An aspartate in a loop between two acid-rich helices marks this site on NGK_1136, a nucleoid-associated protein from Neisseria gonorrhoeae. The binder was an antibody Fv. All structures and outcomes here are computational predictions, not measurements, and only experiments could confirm them.

Target sequence: MFGKAGLGGLMKQAQQMQENMKKAQAKLAETEIEGEAGNGLVKITMTCAHEVRKIDISPDLIQEAADDKEMLEDLILAALKSARGKAEETANKTMGAFTQDLPPGVGDFFR

Starting Fv: VH: QITLKESGPTLVKPTQTLTLTCTFSGFKFTNALSRVSWIRQPPGKALEWLALIDGNDNKYNNPSLKSRLTVTKDTSKNQVVLTMTNMDPVDTATYYCARLTFLNVFKYWGQGTLVTVSS VL: DIQMTQSPSSLSTSVGDRVTITCRASQGINNYLAWYQQKPGKAPKLLIYEASNLLSGVASRFSGSGSGTDFTFTISSLQPEDVATYFCQQGDDNPYTFGQGTKLEIK

Predicted complex (target, then binder):
């Protein structure tokens, strides 16, 4: 039976959780994912903090773009959307798994 | 900038051969990435893909109509030509030419031409 | 041949309503699915490619989802100018095939 290990222990757990969340967010900012469109005709490397690092456009698409600039623009937008979705999914898995390990009630301190 | 336009007869008799011309502009027709298709639509019915030809002269016909269809091109005139033999009243439709993208979607269409097959 | 089955074949609803049209492929086509709008006397207009990618210049009330065999097209809030027939099309394999269409009308 634990009597008064009380509020001081709970606050320490909350502080450790906040530090762990900051570490997780810093790692996400270094984590790269790849979005794509057109079966790889456009590939975009993005971090899970949404920093675009690389764009790779197929030479075949560049040939089509000479006659259809709008199709290239649409595929770039689609690849960006794909990259954003993958980055968000990865961040949600990372932060979701983290919050599933929280003691009851601790999550309210981070709100 | 990319345009396509169908031309040819609007009325043919059963058993006759139909020849339709697609005149296009705004793109080069010089490699396998440039593809033009023929598609038809009977009144009130689904679209039916007929054939395609690419800038390298590769050709693909819908198997259900294969023996009746010939597709050719004249790059110097920016034209694609569809020939369809042994026309029947069931072949009455609006005929379109359209440019097929890398993604196998039809982004650019001609206005279409209605071909009526009747006695 | 890959058969494309649309549902419903016709739909009558009110301005502002949410519209849902489905398309089923007879075999897996990954995301090689497009949606077209066709008004009477006009050629089809491409709205969506790769199941969910909205073509530039198409209104944001249009959307698509799905992969494999089951696909959904949605108009979030029907407008009067959306009265048309809508078709799905698979681009996975020759012959490229279309759904039979869904005629959309306003009550």

Binder residues carry HC (heavy chain) or LC (light chain), and unprefixed residues belong to the target. Numbering is sequential along each chain. Each variant was made from and compared with the reference, the design with the best computed binding up to that point.

In the starting design, the loop aspartate, D68, met HC I2, HC K107 and HC Y108. HC F102 and HC L103, in CDR-H3, reached toward the target's L41, L61 and L75, while the LC stretched from the G38–N39 loop to the helix bearing M71, D74 and A78.

LC N to I at position 53, with LC S to K at position 56, ranked lower than the start. LC N53 had rested against A78, and the backbone of LC S56 had hydrogen-bonded to D74. The variant could not be placed reliably on the target, so its contacts offered no explanation.

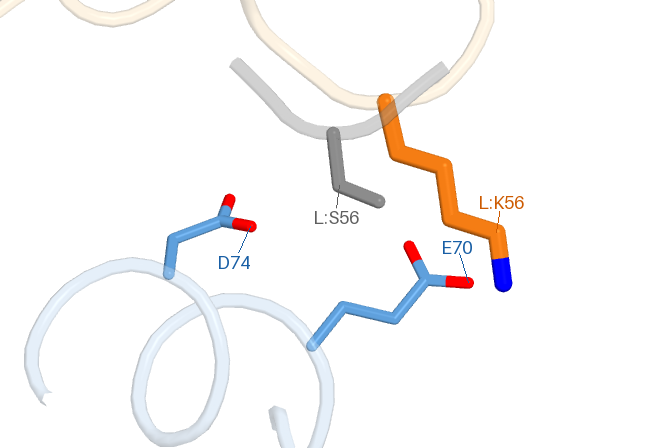
LC S to K at position 56 near E70 and D74, with the old side chain gray, the new one orange and target residues blue. Only one of the repeated predictions is pictured each time, with dashes for its possible hydrogen bonds; the text counts only contacts that most of the models share.

Pairing HC N to I at position 31 with HC F to G at position 102 lowered computed binding slightly. HC N31 had only grazed Q63, whereas HC F102 had lain against L41, L61 and E64. No dependable model of the complex emerged, and the two effects could not be separated.

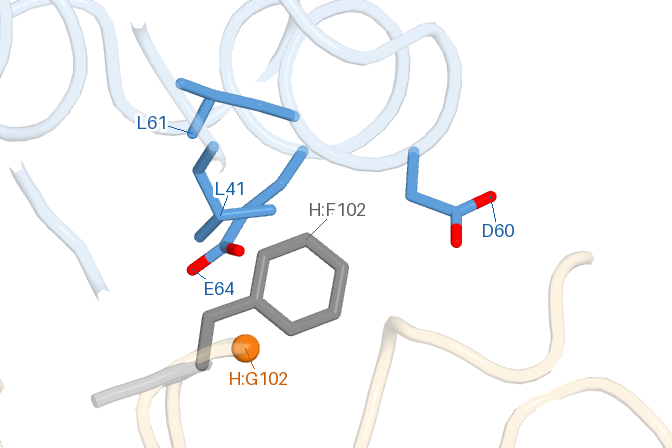
HC F to G at position 102, with target L41, D60, L61 and E64.

HC F to E at position 27 was disfavored by the calculation. The CDR-H1 ring had leaned on D67. The new binding geometry was uncertain, but a carboxylate near D67 and D68 would plausibly be repelled.

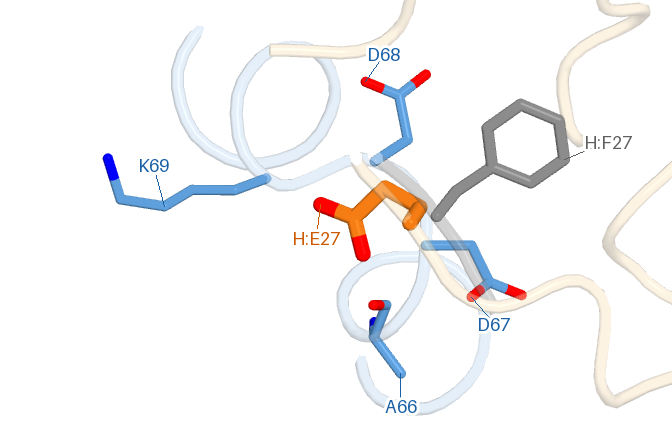
HC F to E at position 27 near target A66, D67, D68 and K69, with the old binder laid onto the new pose.

With HC K to N at position 107, computed binding fell sharply. This CDR-H3 lysine had formed salt bridges with D68 and E70. The variant had no well-defined placement; the likely cause was that a short, neutral amide cannot pair with those charges.

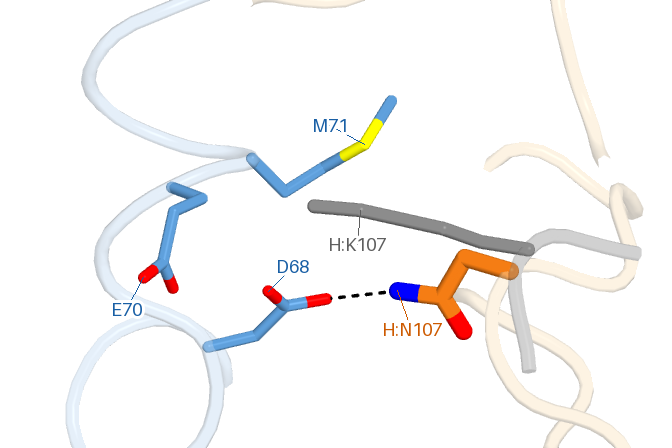
HC K to N at position 107, with target D68, E70 and M71.

LC L to N at position 55 was predicted to be very harmful. The CDR-L2 leucine had only brushed D74, and the new complex could not be modelled with confidence. So light a contact does not explain the loss; perhaps the leucine supported the shape of its loop.

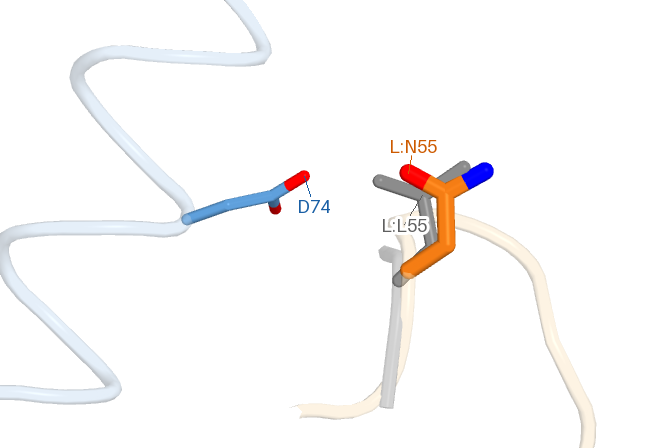
LC L to N at position 55 beside target D74.

HC N to T at position 31 and HC L to N at position 103 together left the ranking about the same. HC T31 hydrogen-bonded to E64 in place of a faint contact with Q63, and HC S34 also bonded to E64. HC N103 merely skimmed G38, M71 and L75, where leucine had fitted against G38 and L75. New polar contacts may have offset poorer packing. Neither edit was kept.

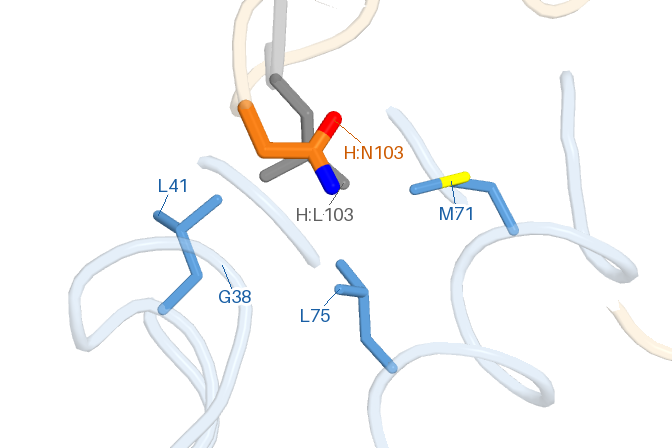
HC L to N at position 103, with target G38, L41, M71 and L75.

HC Y to H at position 108 was predicted to be harmless, though no help, and the start remained the reference. Tyrosine had pressed against D68 and hydrogen-bonded to it, while the shorter histidine hardly reached it. HC K107 now packed against D68, which may have compensated.

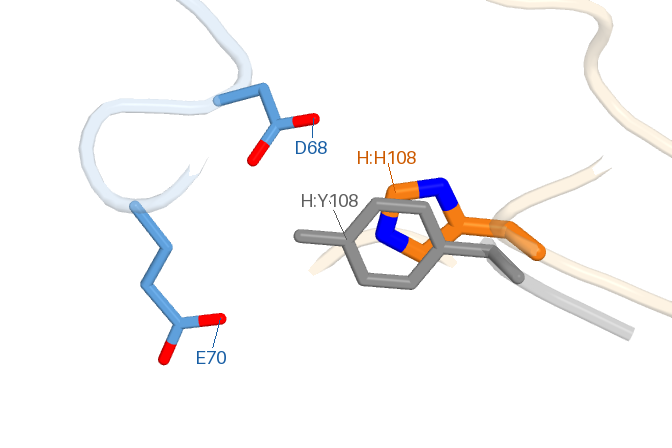
HC Y to H at position 108 near target D68 and E70.

HC A to P at position 32, with LC D to S at position 93, ranked slightly higher and became the reference. Neither old residue had held a steady contact; HC P32 now grazed Q63, and LC S93 still had none. HC N31 gained a hydrogen bond to D67 as HC K28 lost one, and LC E50 bonded to N39. Proline may have stiffened CDR-H1, or shedding a negative charge may have suited the acidic site.

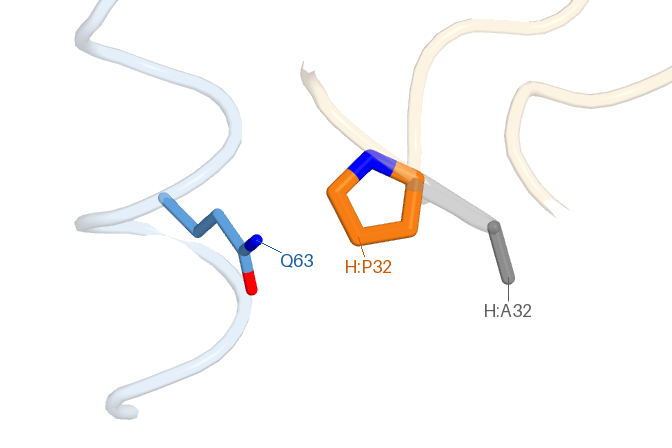
HC A to P at position 32 near target Q63, with the old binder superimposed on the new pose.

HC L to I at position 103 raised computed binding and was carried forward. Leucine had sat against G38 and L75; isoleucine sat against M71 and L75. Branching closer to the backbone probably fitted these hydrophobic side chains better, outweighing the loss of the bond between LC E50 and N39.

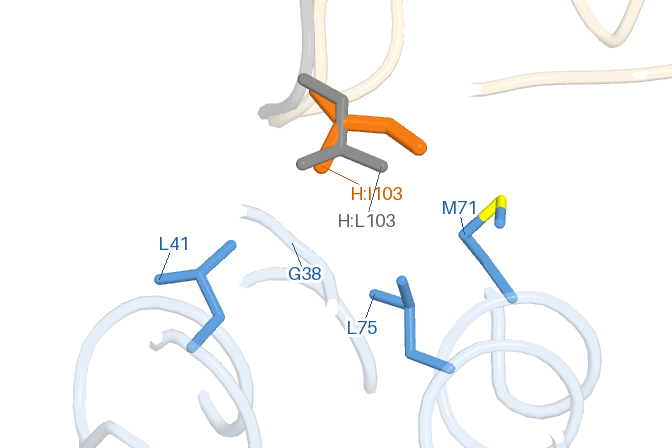
HC L to I at position 103, with target G38, L41, M71 and L75.

LC Y to Q at position 32, plus LC N to F at position 94, made the Fv less likely to bind, by the model. LC Y32 had covered N39 and hydrogen-bonded to it, but glutamine scarcely met it. LC position 94 made no lasting contact either way. That suggests the lost tyrosine mattered, although neither edit was tested alone.

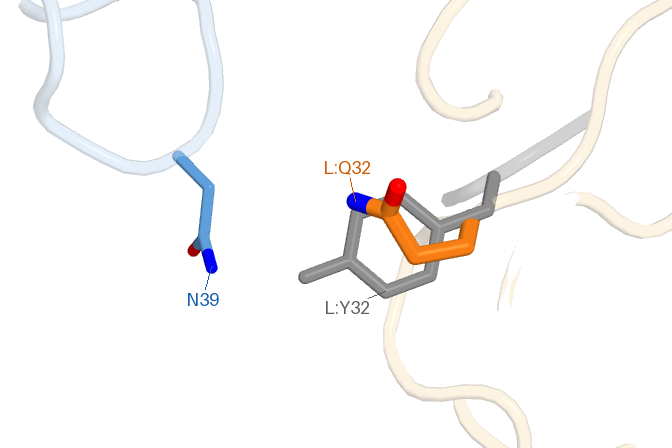
LC Y to Q at position 32 beside target N39.

After HC F to H at position 27, computed binding was essentially unchanged, and the reference stood. Histidine gave up the contact with D67, but neighboring HC K28 took it over and formed a salt bridge with E70. Phenylalanine thus seemed dispensable, which points to charge as the trouble with the earlier glutamate.

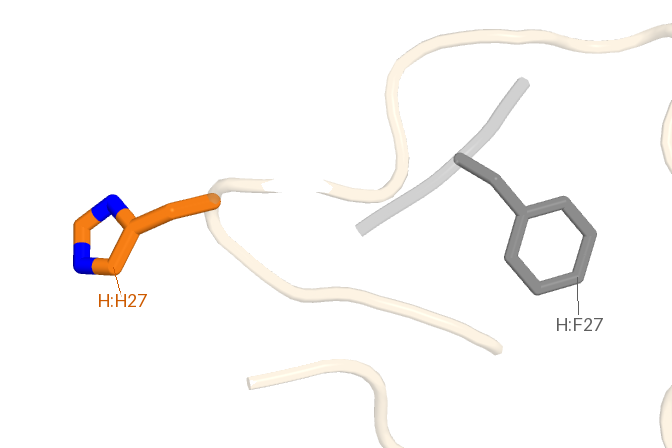
HC F to H at position 27, with the old binder laid onto the new pose and no target residue near enough to draw.

The variant with HC N to K at position 31 and LC Y to F at position 49 was favored by the calculation and became the reference. HC N31 had hydrogen-bonded to D67 and the Q63 backbone; lysine only brushed Q63, A66 and D67. Without its hydroxyl, framework residue LC F49 lost a bond to the D74 backbone and lay against M71, D74 and A78, leaving L75. Elsewhere, the LC S52 backbone bonded to K81, and HC R99 lost its salt bridge to E64. Either added positive charge or a better-seated ring could account for the gain.

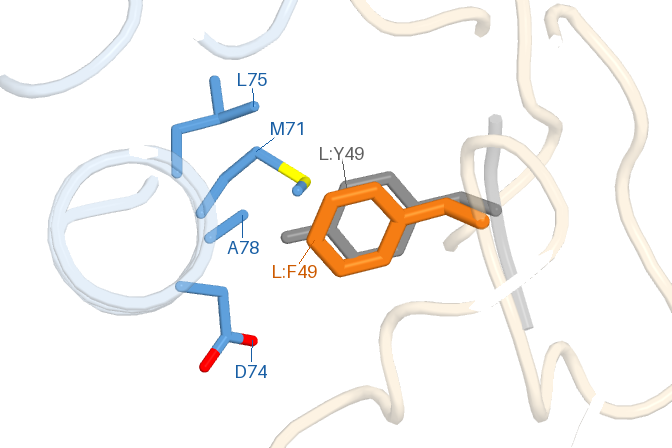
LC Y to F at position 49, with target M71, D74, L75 and A78.

Combining HC L to K at position 33 with HC K to S at position 107 was predicted to be harmful. HC K33 kept leucine's contact with D60 and added a salt bridge to it. HC S107, however, lost the bridge to D68 and only grazed D68 and M71. A charge pair elsewhere apparently could not replace that one.

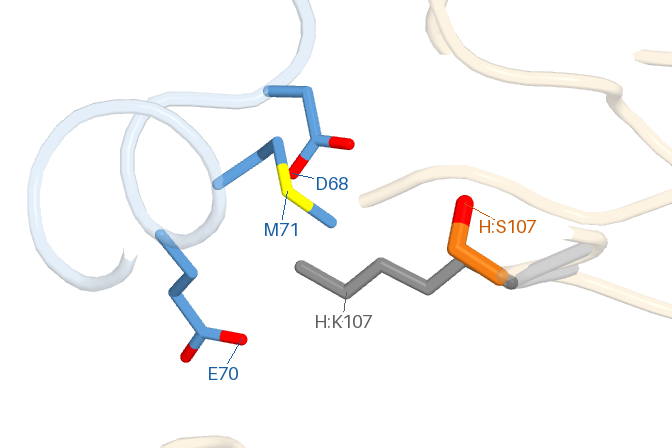
HC K to S at position 107, with target D68, E70 and M71.

LC L to E at position 55 ranked far lower. Leucine had lightly touched M71 and D74, while glutamate put a negative charge close to E70 and D74. Repulsion probably contributed, but neutral asparagine had also fared badly, so the hydrophobic side chain itself seemed important.

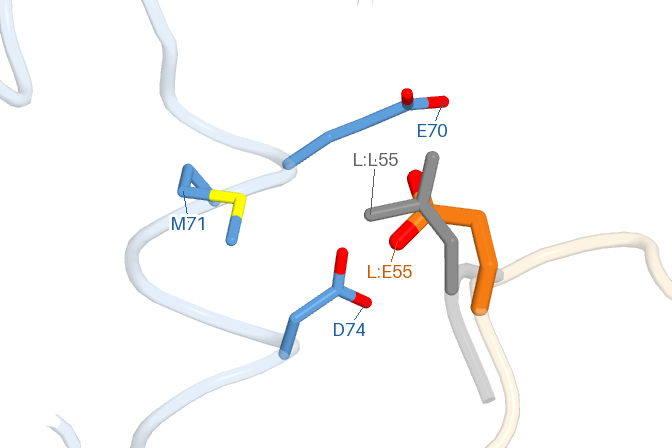
LC L to E at position 55, with target E70, M71 and D74.

With LC E to S at position 50 and LC S to W at position 52, computed binding went down. LC E50 had hydrogen-bonded to the G38 backbone, and the LC S52 backbone to K81. Now LC S50 barely reached G38 and N39, LC W52 lay on E36 and S82, and the Fv shifted. The bulky ring's new packing seemingly did not repay the lost bonds.

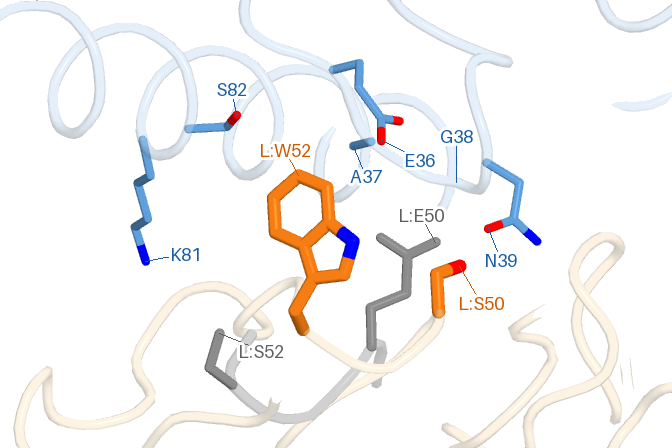
LC E to S at position 50 and LC S to W at position 52, with target E36, G38, N39, K81 and S82.

HC G to H at position 26, with HC K to I at position 107, was strongly disfavored by the calculation. HC position 26 just grazed D67 before and after. HC I107 traded the D68 salt bridge for contact with M71. In line with the other replacements of this lysine, the missing charge was the likelier cause.

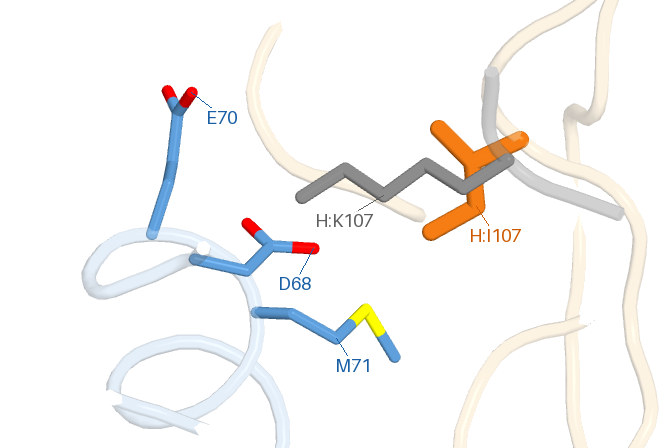
HC K to I at position 107, with target D68, E70 and M71.

HC F to G at position 102, this time alone, ranked slightly higher and was kept. The ring's packing against L41, D60 and E64 disappeared, but the backbone hydrogen bond to E64 survived. HC L33 gained contact with E64 and HC I103 with M71, so removing bulk may have let them settle closer. The earlier variant containing this edit had a different background and carried HC I31, either of which could explain its small drop.

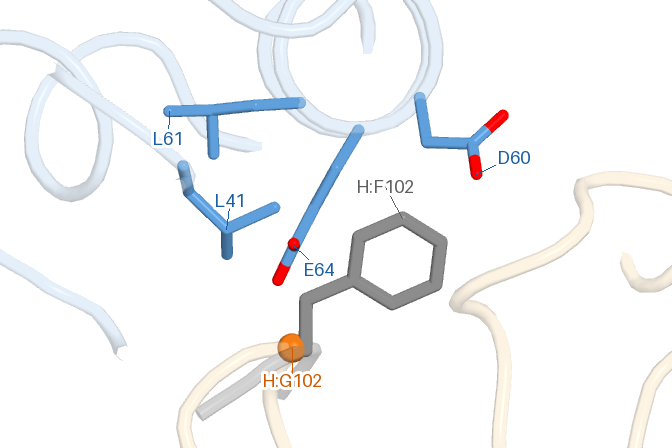
HC F to G at position 102 beside target L41, D60, L61 and E64.

HC P to Y at position 32, with LC S to N at position 56, left the Fv slightly less likely to bind, by the model. HC Y32 kept proline's contact with D60 and added a hydrogen bond. LC N56 kept the backbone bond to D74 but lost serine's side-chain bond. A salt bridge that HC K31 had by then formed with D67 also vanished, as did HC I103's contact with M71. Those losses may have outweighed the new bond.

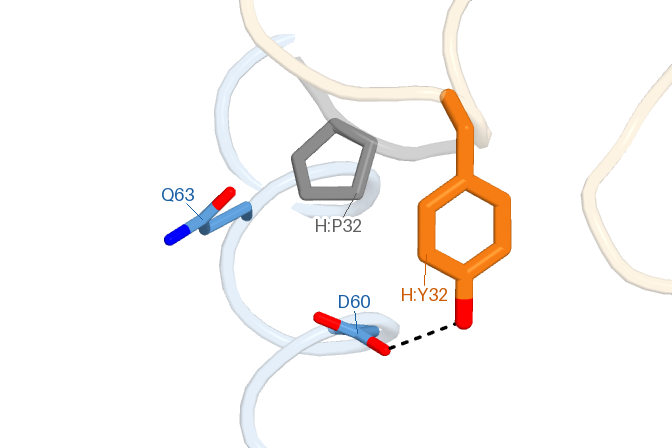
HC P to Y at position 32, with target D60 and Q63.

The best design overall carried HC K31, HC P32, HC G102, HC I103, LC F49 and LC S93. It ranked far higher than the start, and its interface was predicted with moderate confidence.

Final Fv: VH: QITLKESGPTLVKPTQTLTLTCTFSGFKFTKPLSRVSWIRQPPGKALEWLALIDGNDNKYNNPSLKSRLTVTKDTSKNQVVLTMTNMDPVDTATYYCARLTGINVFKYWGQGTLVTVSS VL: DIQMTQSPSSLSTSVGDRVTITCRASQGINNYLAWYQQKPGKAPKLLIFEASNLLSGVASRFSGSGSGTDFTFTISSLQPEDVATYFCQQGDSNPYTFGQGTKLEIK

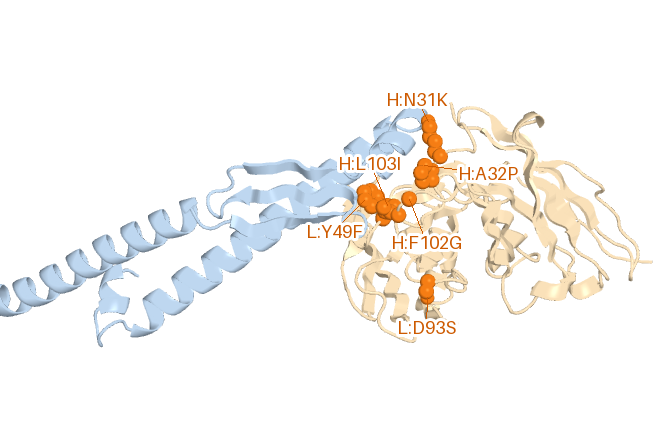
The final complex, with the target pale blue, the binder pale orange and side chains that differ from the start as orange spheres.

Against this target, the predictions favored positive charge facing the acidic loop and well-fitted hydrophobic groups along the helix that follows it. The clearest preferences were lysine at HC 107 for D68, leucine at LC 55 near M71 and D74, and isoleucine at HC 103 against M71 and L75. Glycine at HC 102 sufficed to hold E64 through its backbone. Lysine at HC 31 by D67 and phenylalanine at LC 49 on the helix were favored as a pair, as were, more weakly, proline at HC 32 and serine at LC 93.

Paired edits also argued for keeping the hydrogen bonds from LC Y32 to N39, LC E50 to G38, LC S52 to K81 and LC S56 to D74. Histidine was tolerated at HC 27 and HC 108. The predictions disfavored removing the HC 107 charge, making LC 55 polar or acidic, and placing an acid at HC 27 beside the target's own.